The target was an ACT domain-containing protein from Streptococcus.

Target sequence: MEKTTFFSSGQTVRHLVIDLPKDRKDEKLIRHILHQFCRDIELVSLKSGHSGEHLTLTYQIDLNSDDDDVLLTDELVKHIADIDISMTKLAKKKKNL

Starting antibody Fv, with heavy (H:) and light (L:) chains each numbered sequentially: VH: QVQLVQSGAEVKKPGSSVKVSCKASGGSISNTRISWVRQAPGQGLEWMGWIIPSSGETNYAQKFQGRVIITADESSNTAYMELNSLKSEDTAVYYCAKEGRYRITPDGIIQPDGFAIWGQGTMVTVSS VL: DIVLTQTPLSLPVSLGDQASISCRSSQSLLHSDGNNRLHWYLQKPGQSPKLLIYKASNRASGVPDRFSGSGSGTDFTLKISRVEAEDLGVYFCSQSLNRYIITFGAGTKLELK

Folding the sequences together gives this model.
């Protein structure tokens, strides 16, 4: 079966943008942390910013729970120095909620 | 929630050095940039450099390269700025500052950029 | 280095006036994450600077809604819809485009006529 509610209910899907130093070793740690809170993770793009000094990582993720967005953010900030995070809701089409 | 408290005012002679401390409470500074910014009397703000305490990584404004040393001690949650070979033009208020915590909005989470948290400032006077 | 040019350098006002302060950057401050890395501070006499607006248009915690920031790329504006006595002081813009080098504008003094 699968679920008709799959690709999620829409409420747990996020567009996650991370700006971090050019050291790609952090990307593996980021993915490890994402796996703790997300049932689906897709790296959408990786862009080199400013003369190659920073990397911007864009993910589309599906959180295990709506409430995990703050917990995931706290964990990323706790373990990755100098990280800048923006996380927005991706699927907002709702009938007057 | 994080507060930054700096060491007291100092009077120094030309050619000497000064070391200003910036102690944080209410949260760890280990994984954040701690910047030092100075302001000469009647003048604007001048960024000097930053440190990331957990890695020890620093970056300095070119004007201060070779004269400023920024350090941190994670165990005491304190950052330091040392300025060497002082001149009368180094007379200024020296601030430490850091970025704030990310914000939760109805549309998601955004990291504030810019210095949301400042120390009270330390006056350093350099006179003969 | 990215140079920020503020105008005017002095802005005399009466209480209740609308005030508008400009900050122009020598290069675009639009970051690859979609945010403009331009921030505004107010420094009152004898005090540390206080963050008002971050990433061009976001009010910092506790900042009244009479403050608004706008602009993109190289041209940015801070507006105060109705100036109050507590708003007097020096306003600085600042940029953090790459977060490695920070620069400030020279400041705009908001003062009573």
């Amino acid at each position: 079966m699968e679920k008709t509610t799959f690709f999620s209910s829409g409420q747990t899907v996020r567009h996650l943008v991370i700006d971090l130093p050019k050291d790609r070793k952090d990307e593996k740690l980021i993915r490890h942390i994402l796996h703790q809170f997300c049932r689906d993770i897709e790296l959408v793009s990786l862009k080199s910013g400013h003369s190659g000094e920073h990397l911007t990582l864009t993910y589309q993720i599906d959180l295990n729970s709506d409430d995990d967005d703050v917990l995931l953010t706290d964990e990323l900030v706790k373990h990755i120095a100098d990280i800048d995070i923006s996380m927005t809701k991706l699927a907002k089409k709702k009938k007057n909620l | 929630q994080v507060q930054l408290v700096q060491s007291g005012a100092e009077v120094k002679k030309p050619g000497s050095s000064v070391k200003v401390s910036c102690k944080a409470s209410g949260g760890s500074i280990s994984n954040t940039r701690i910047s030092w910014v100075r302001q000469a009397p009647g003048q604007g703000l001048e960024w000097m450099g930053w440190i990331i305490p957990s890695s020890g990584e620093t970056n300095y404004a070119q004007k201060f390269q070779g004269r400023v040393i920024i350090t941190a001690d994670e165990s005491s949650n304190t950052a330091y700025m040392e300025l060497n070979s002082l001149k009368s033009e180094d007379t200024a208020v020296y601030y430490c500052a850091k970025e704030g915590r990310y914000r939760i909005t109805p549309d998601g989470i955004i990291q504030p950029d810019g210095f949301a948290i400042w120390g009270q400032g330390t006056m350093v006077t350099v006179s003969s | 280095d990215i140079v920020l040019t503020q105008t005017p350098l002095s802005l005399p006002v009466s209480l209740g006036d609308q005030a508008s302060i400009s900050c122009r950057s020598s290069q675009s401050l639009l970051h690859s994450d979609g945010n403009n890395r331009l921030h505004w501070y107010l420094q009152k006499p004898g005090q540390s600077p206080k963050l008002l607006i971050y990433k061009a248009s976001n009010r910092a915690s506790g900042v009244p809604d009479r403050f608004s920031g706008s602009g993109s790329g190289t041209d940015f504006t801070l507006k105060i819809s109705r100036v109050e006595a507590e708003d007097l002081g020096v306003y600085f813009c600042s940029q953090s485009l790459n977060r490695y080098i920070i620069t400030f504008g020279a400041g705009t003094k908001l003062e009573l006529k």

All structures and effects on binding described here were predicted by computation, not measured.

The first round tested L:R99D, and computed binding went down. In CDR-L3, the arginine had formed salt bridges with target D19 and D82 and a hydrogen bond to the D82 backbone. The variant could not be placed reliably on the target, plausibly because aspartate brought a negative charge to an already acidic patch.

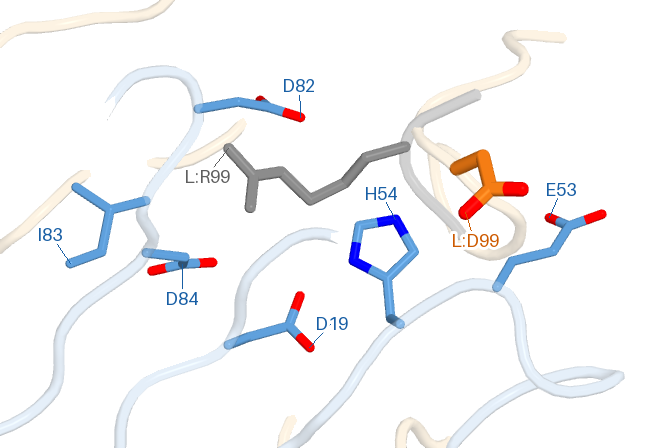
L:R99D overlaid on the starting pose near target D19, D82 and D84, with the old side chain gray, the new one orange and target residues blue. Dashes in these pictures mark polar contacts in a single prediction; only those that persist from model to model count as bonds in the text.

H:I109L, in round two, also weakened the modelled interaction. This CDR-H3 isoleucine had rested against target D69, V70 and T73 while its backbone hydrogen-bonded to that of M87. Leucine gave no dependable pose despite being similarly hydrophobic, which suggested that the branching of the side chain mattered.

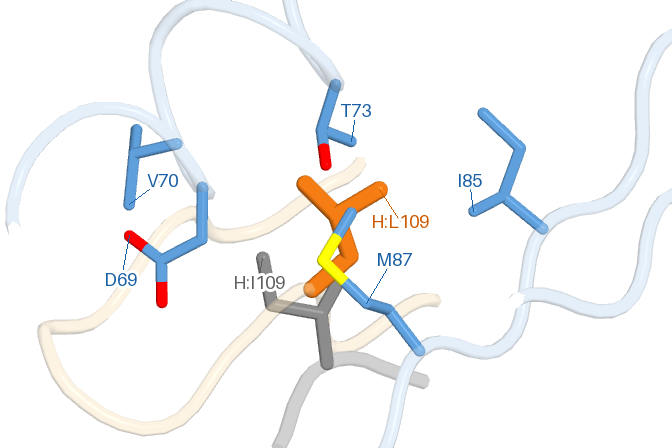
H:I109L overlaid on the starting pose beside target D69, V70, T73 and M87.

With H:Y102Q in round three, computed binding fell. The CDR-H3 tyrosine had lain along target helix residues V70, T73 and D74, hydrogen-bonding to D74. Glutamine can also form hydrogen bonds but lacks the broad ring, a possible reason why the variant's position was uncertain.

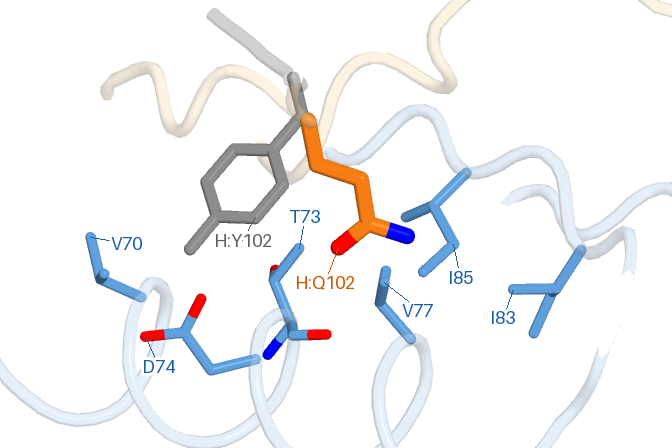
H:Y102Q superimposed on the starting pose near target V70, T73 and D74.

Round four combined L:K55H/L:Y100N, and the modelled interaction became weaker. L:K55 in CDR-L2 had formed a salt bridge with target D84, and L:Y100 in CDR-L3 had leaned against target E53. No reliable complex emerged, and the loss of the charge, the ring or both could have been responsible.

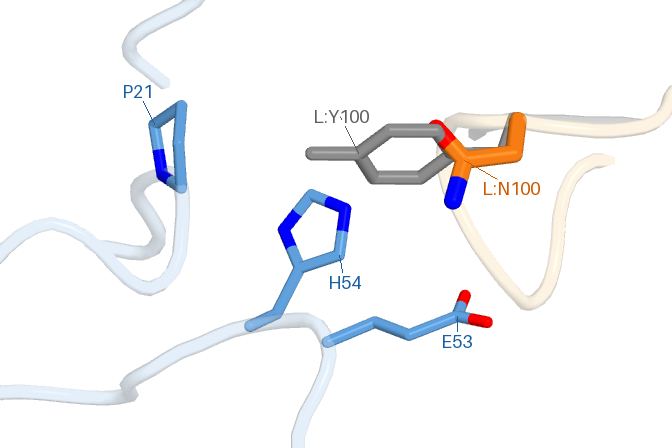
L:Y100N overlaid on the starting pose near target P21, E53 and H54.

Computed binding dropped with H:N31D/H:I109Y in round five. In CDR-H1, H:N31 had touched target A81 and hydrogen-bonded to the backbones of K78 and D82. Aspartate may have been repelled by D82, or tyrosine may have fitted poorly in the isoleucine's place, but the pose was too uncertain to tell.

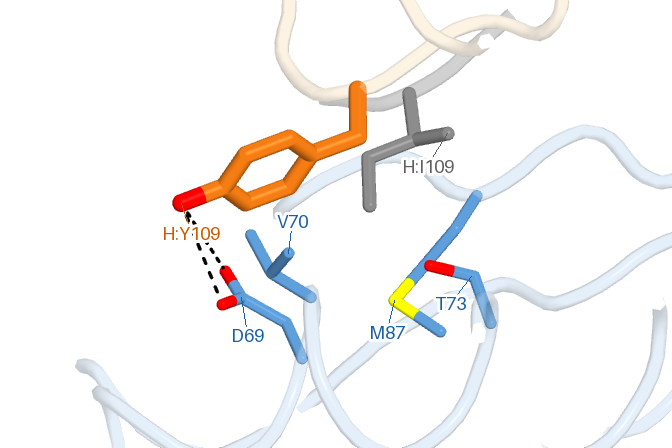
H:I109Y with target D69, V70, T73 and M87.

In round six, H:P106V/L:K55R weakened the modelled interaction, leaving the starting design as the current lead. The CDR-H3 proline had only grazed target K89, whereas the lysine had paired with target D84. The variant lacked a trustworthy pose although it kept the positive charge, so altered loop shape or arginine's bulk may have been at fault.

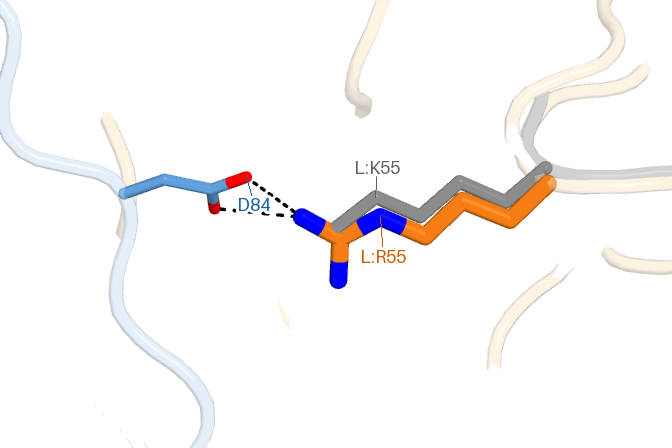
L:K55R with target D84.

Round seven introduced H:S55R/L:Y100R, and computed binding went up. The CDR-H2 serine had made no consistent contact, whereas H:R55 reached target A81. L:R100 still lay against target E53 and added a salt bridge to it, while H:Q111 lost its packing against target D84. Longer reach and complementary charge may both have helped, though neither replacement was tested alone. The pair was carried forward in the current lead.

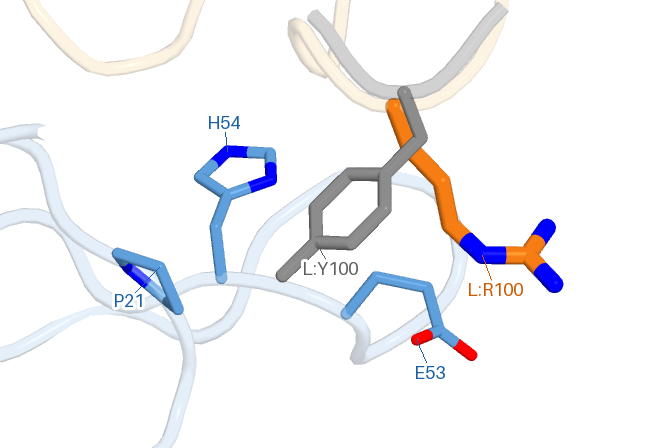
L:Y100R with target P21, E53 and H54.

L:R99S, in round eight, made the modelled interaction much weaker. In the current lead, this arginine formed salt bridges with target D19, D82 and D84. Serine, short and neutral, could supply none of these, which probably explained why no convincing pose was found.

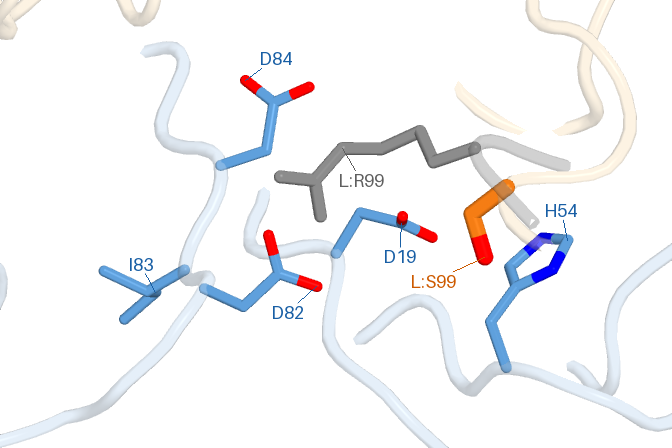
L:R99S overlaid on the current lead's pose near target D19, D82 and D84.

Round nine tried L:R99F, and computed binding fell steeply. Phenylalanine offered bulk but no charge to pair with the same aspartates, and its placement was again unreliable. Together with the aspartate and serine variants, this pointed to a need for positive charge here.

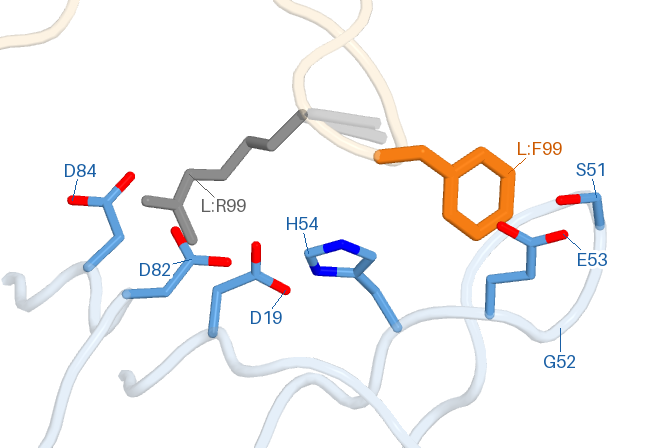
L:R99F with target D19, E53, H54, D82 and D84.

With H:E99R in round ten, the modelled interaction became much stronger. The CDR-H3 glutamate had no stable contact, but arginine formed a salt bridge with target D84 and a hydrogen bond to the I83 backbone. The reversal probably turned an unfavorable charge near the acidic patch into an attractive one. Elsewhere, H:R33, H:Q111 and L:N98 gained packing against target D82, D84 and E53, respectively, while H:Q111 lost a hydrogen bond to I83 and L:R100 its salt bridge. This variant became the current lead.

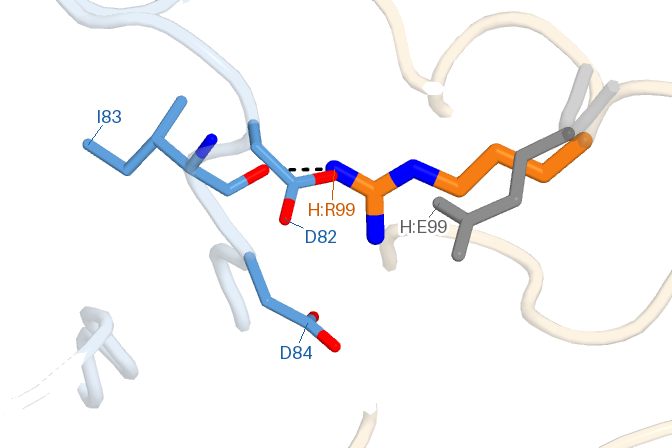
H:E99R with target D82, I83 and D84.

Computed binding went down when round eleven tested H:R99N. Asparagine kept neither of the arginine's contacts, H:R33 no longer packed against target D82, and L:R99 lost its bridge to target D84. The preceding gain therefore seemed to owe something to adding a positive charge, beyond removing a negative one.

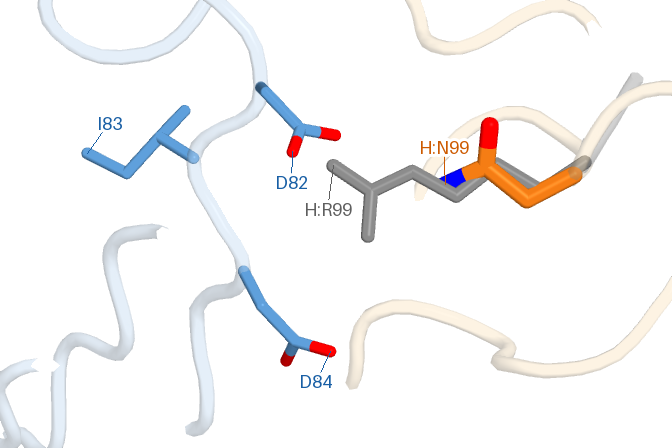
H:R99N with target D82, I83 and D84.

Round twelve, L:N98H/L:R99K, left the modelled interaction essentially unchanged, and the pair was not kept. In CDR-L3, histidine touched target H50 where asparagine had touched E53. Lysine retained the bridges to target D19 and D84, but not the bridge to D82 or the hydrogen bonds to the backbone. L:R100 regained its salt bridge, while L:K55 lost its own and L:H31 lost a hydrogen bond to D19. Lysine appeared to preserve the essential charge, although the histidine may have offset some cost.

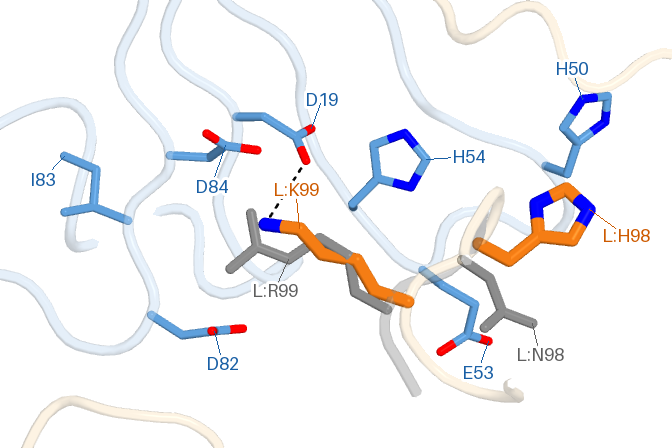
L:N98H/L:R99K with target D19, H50, E53, D82 and D84.

After H:R99K in round thirteen, computed binding stayed about level, and the current lead kept its arginine. Lysine maintained the salt bridge with target D84 without the hydrogen bond to I83, and L:R99 gained contact with target L20. Set beside glutamate and asparagine, it suggested that charge mattered more than that hydrogen bond.

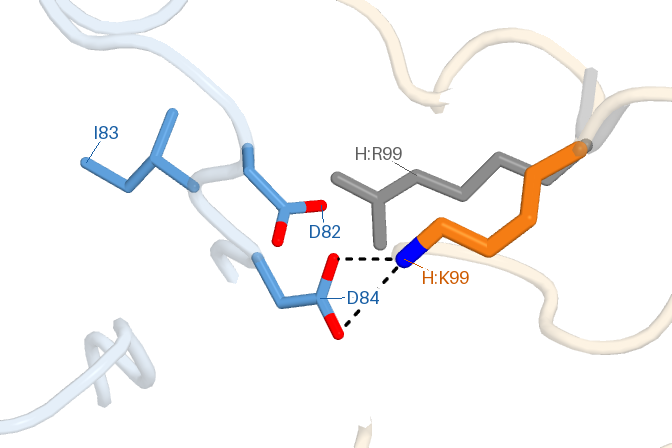
H:R99K with target D82, I83 and D84.

In round fourteen, H:N31K/H:Q111F strengthened the modelled interaction. H:K31 traded the hydrogen bond to target K78 for packing against it, keeping the A81 and D82 contacts. In CDR-H3, H:F111 preserved glutamine's contact with target D84 and its backbone pairing with I85, while adding packing against T73, V77 and I85. L:D33 also met target V17, and H:Y102 stopped packing against target D74. The ring plausibly suited this largely nonpolar surface, and lysine the nearby acidic patch, but their contributions were not separated. Both entered the current lead.

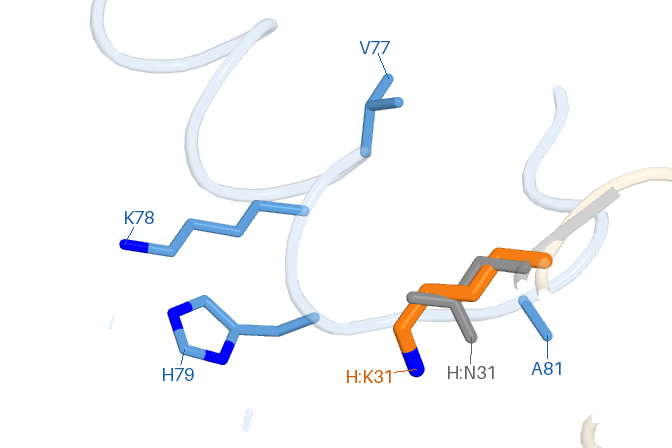
H:N31K with target V77, K78, H79 and A81.

H:P106S/H:P112I, in round fifteen, made little difference to computed binding and was not adopted. H:S106 kept the proline's backbone hydrogen bond to target K89, and neither residue at H:112 engaged the target consistently. H:Y102 recovered its packing against target D74. These CDR-H3 positions probably tolerated change because their side chains contributed little to the interface.

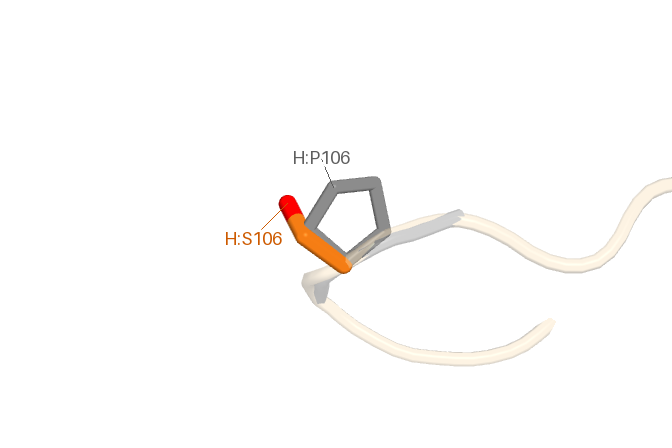
H:P106S, with no target residue close enough to be drawn.

The best design was that of round fourteen, carrying H:N31K/H:S55R/H:E99R/H:Q111F/L:Y100R. Its computed binding was far above that of the starting design, and its interface was predicted with confidence.

Final sequence: VH: QVQLVQSGAEVKKPGSSVKVSCKASGGSISKTRISWVRQAPGQGLEWMGWIIPSRGETNYAQKFQGRVIITADESSNTAYMELNSLKSEDTAVYYCAKRGRYRITPDGIIFPDGFAIWGQGTMVTVSS VL: DIVLTQTPLSLPVSLGDQASISCRSSQSLLHSDGNNRLHWYLQKPGQSPKLLIYKASNRASGVPDRFSGSGSGTDFTLKISRVEAEDLGVYFCSQSLNRRIITFGAGTKLELK

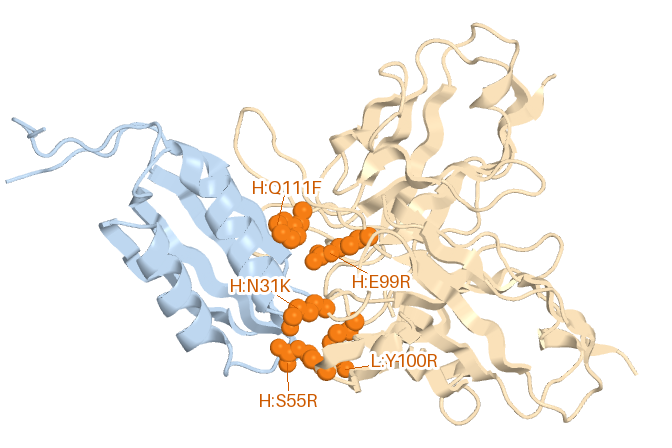
The final complex, with the target pale blue, the binder pale orange and side chains that differ from the start as orange spheres.

Above all, the predictions favored positive charge facing target D19, D82 and D84. H:99 accepted arginine or lysine, and L:99 favored arginine, with lysine tolerated alongside L:N98H. H:R33, L:R37 and L:K55 supplied further salt bridges to this patch. At its edges, H:K31, H:R55 and L:R100 were favored, each only as part of a pair.

Along the target helix from D69 to V77, the predictions favored well-fitted hydrophobic and aromatic side chains: isoleucine at H:109, tyrosine at H:102 and, with H:K31, phenylalanine at H:111. These accompanied the salt bridge from H:R101 to target D74 and the backbone hydrogen bonds from CDR-H3 to target I85, M87 and K89. The modelled results argued against acidic or neutral residues at position 99 of either chain, against giving up the ring at H:102, and against even the modest change to leucine at H:109.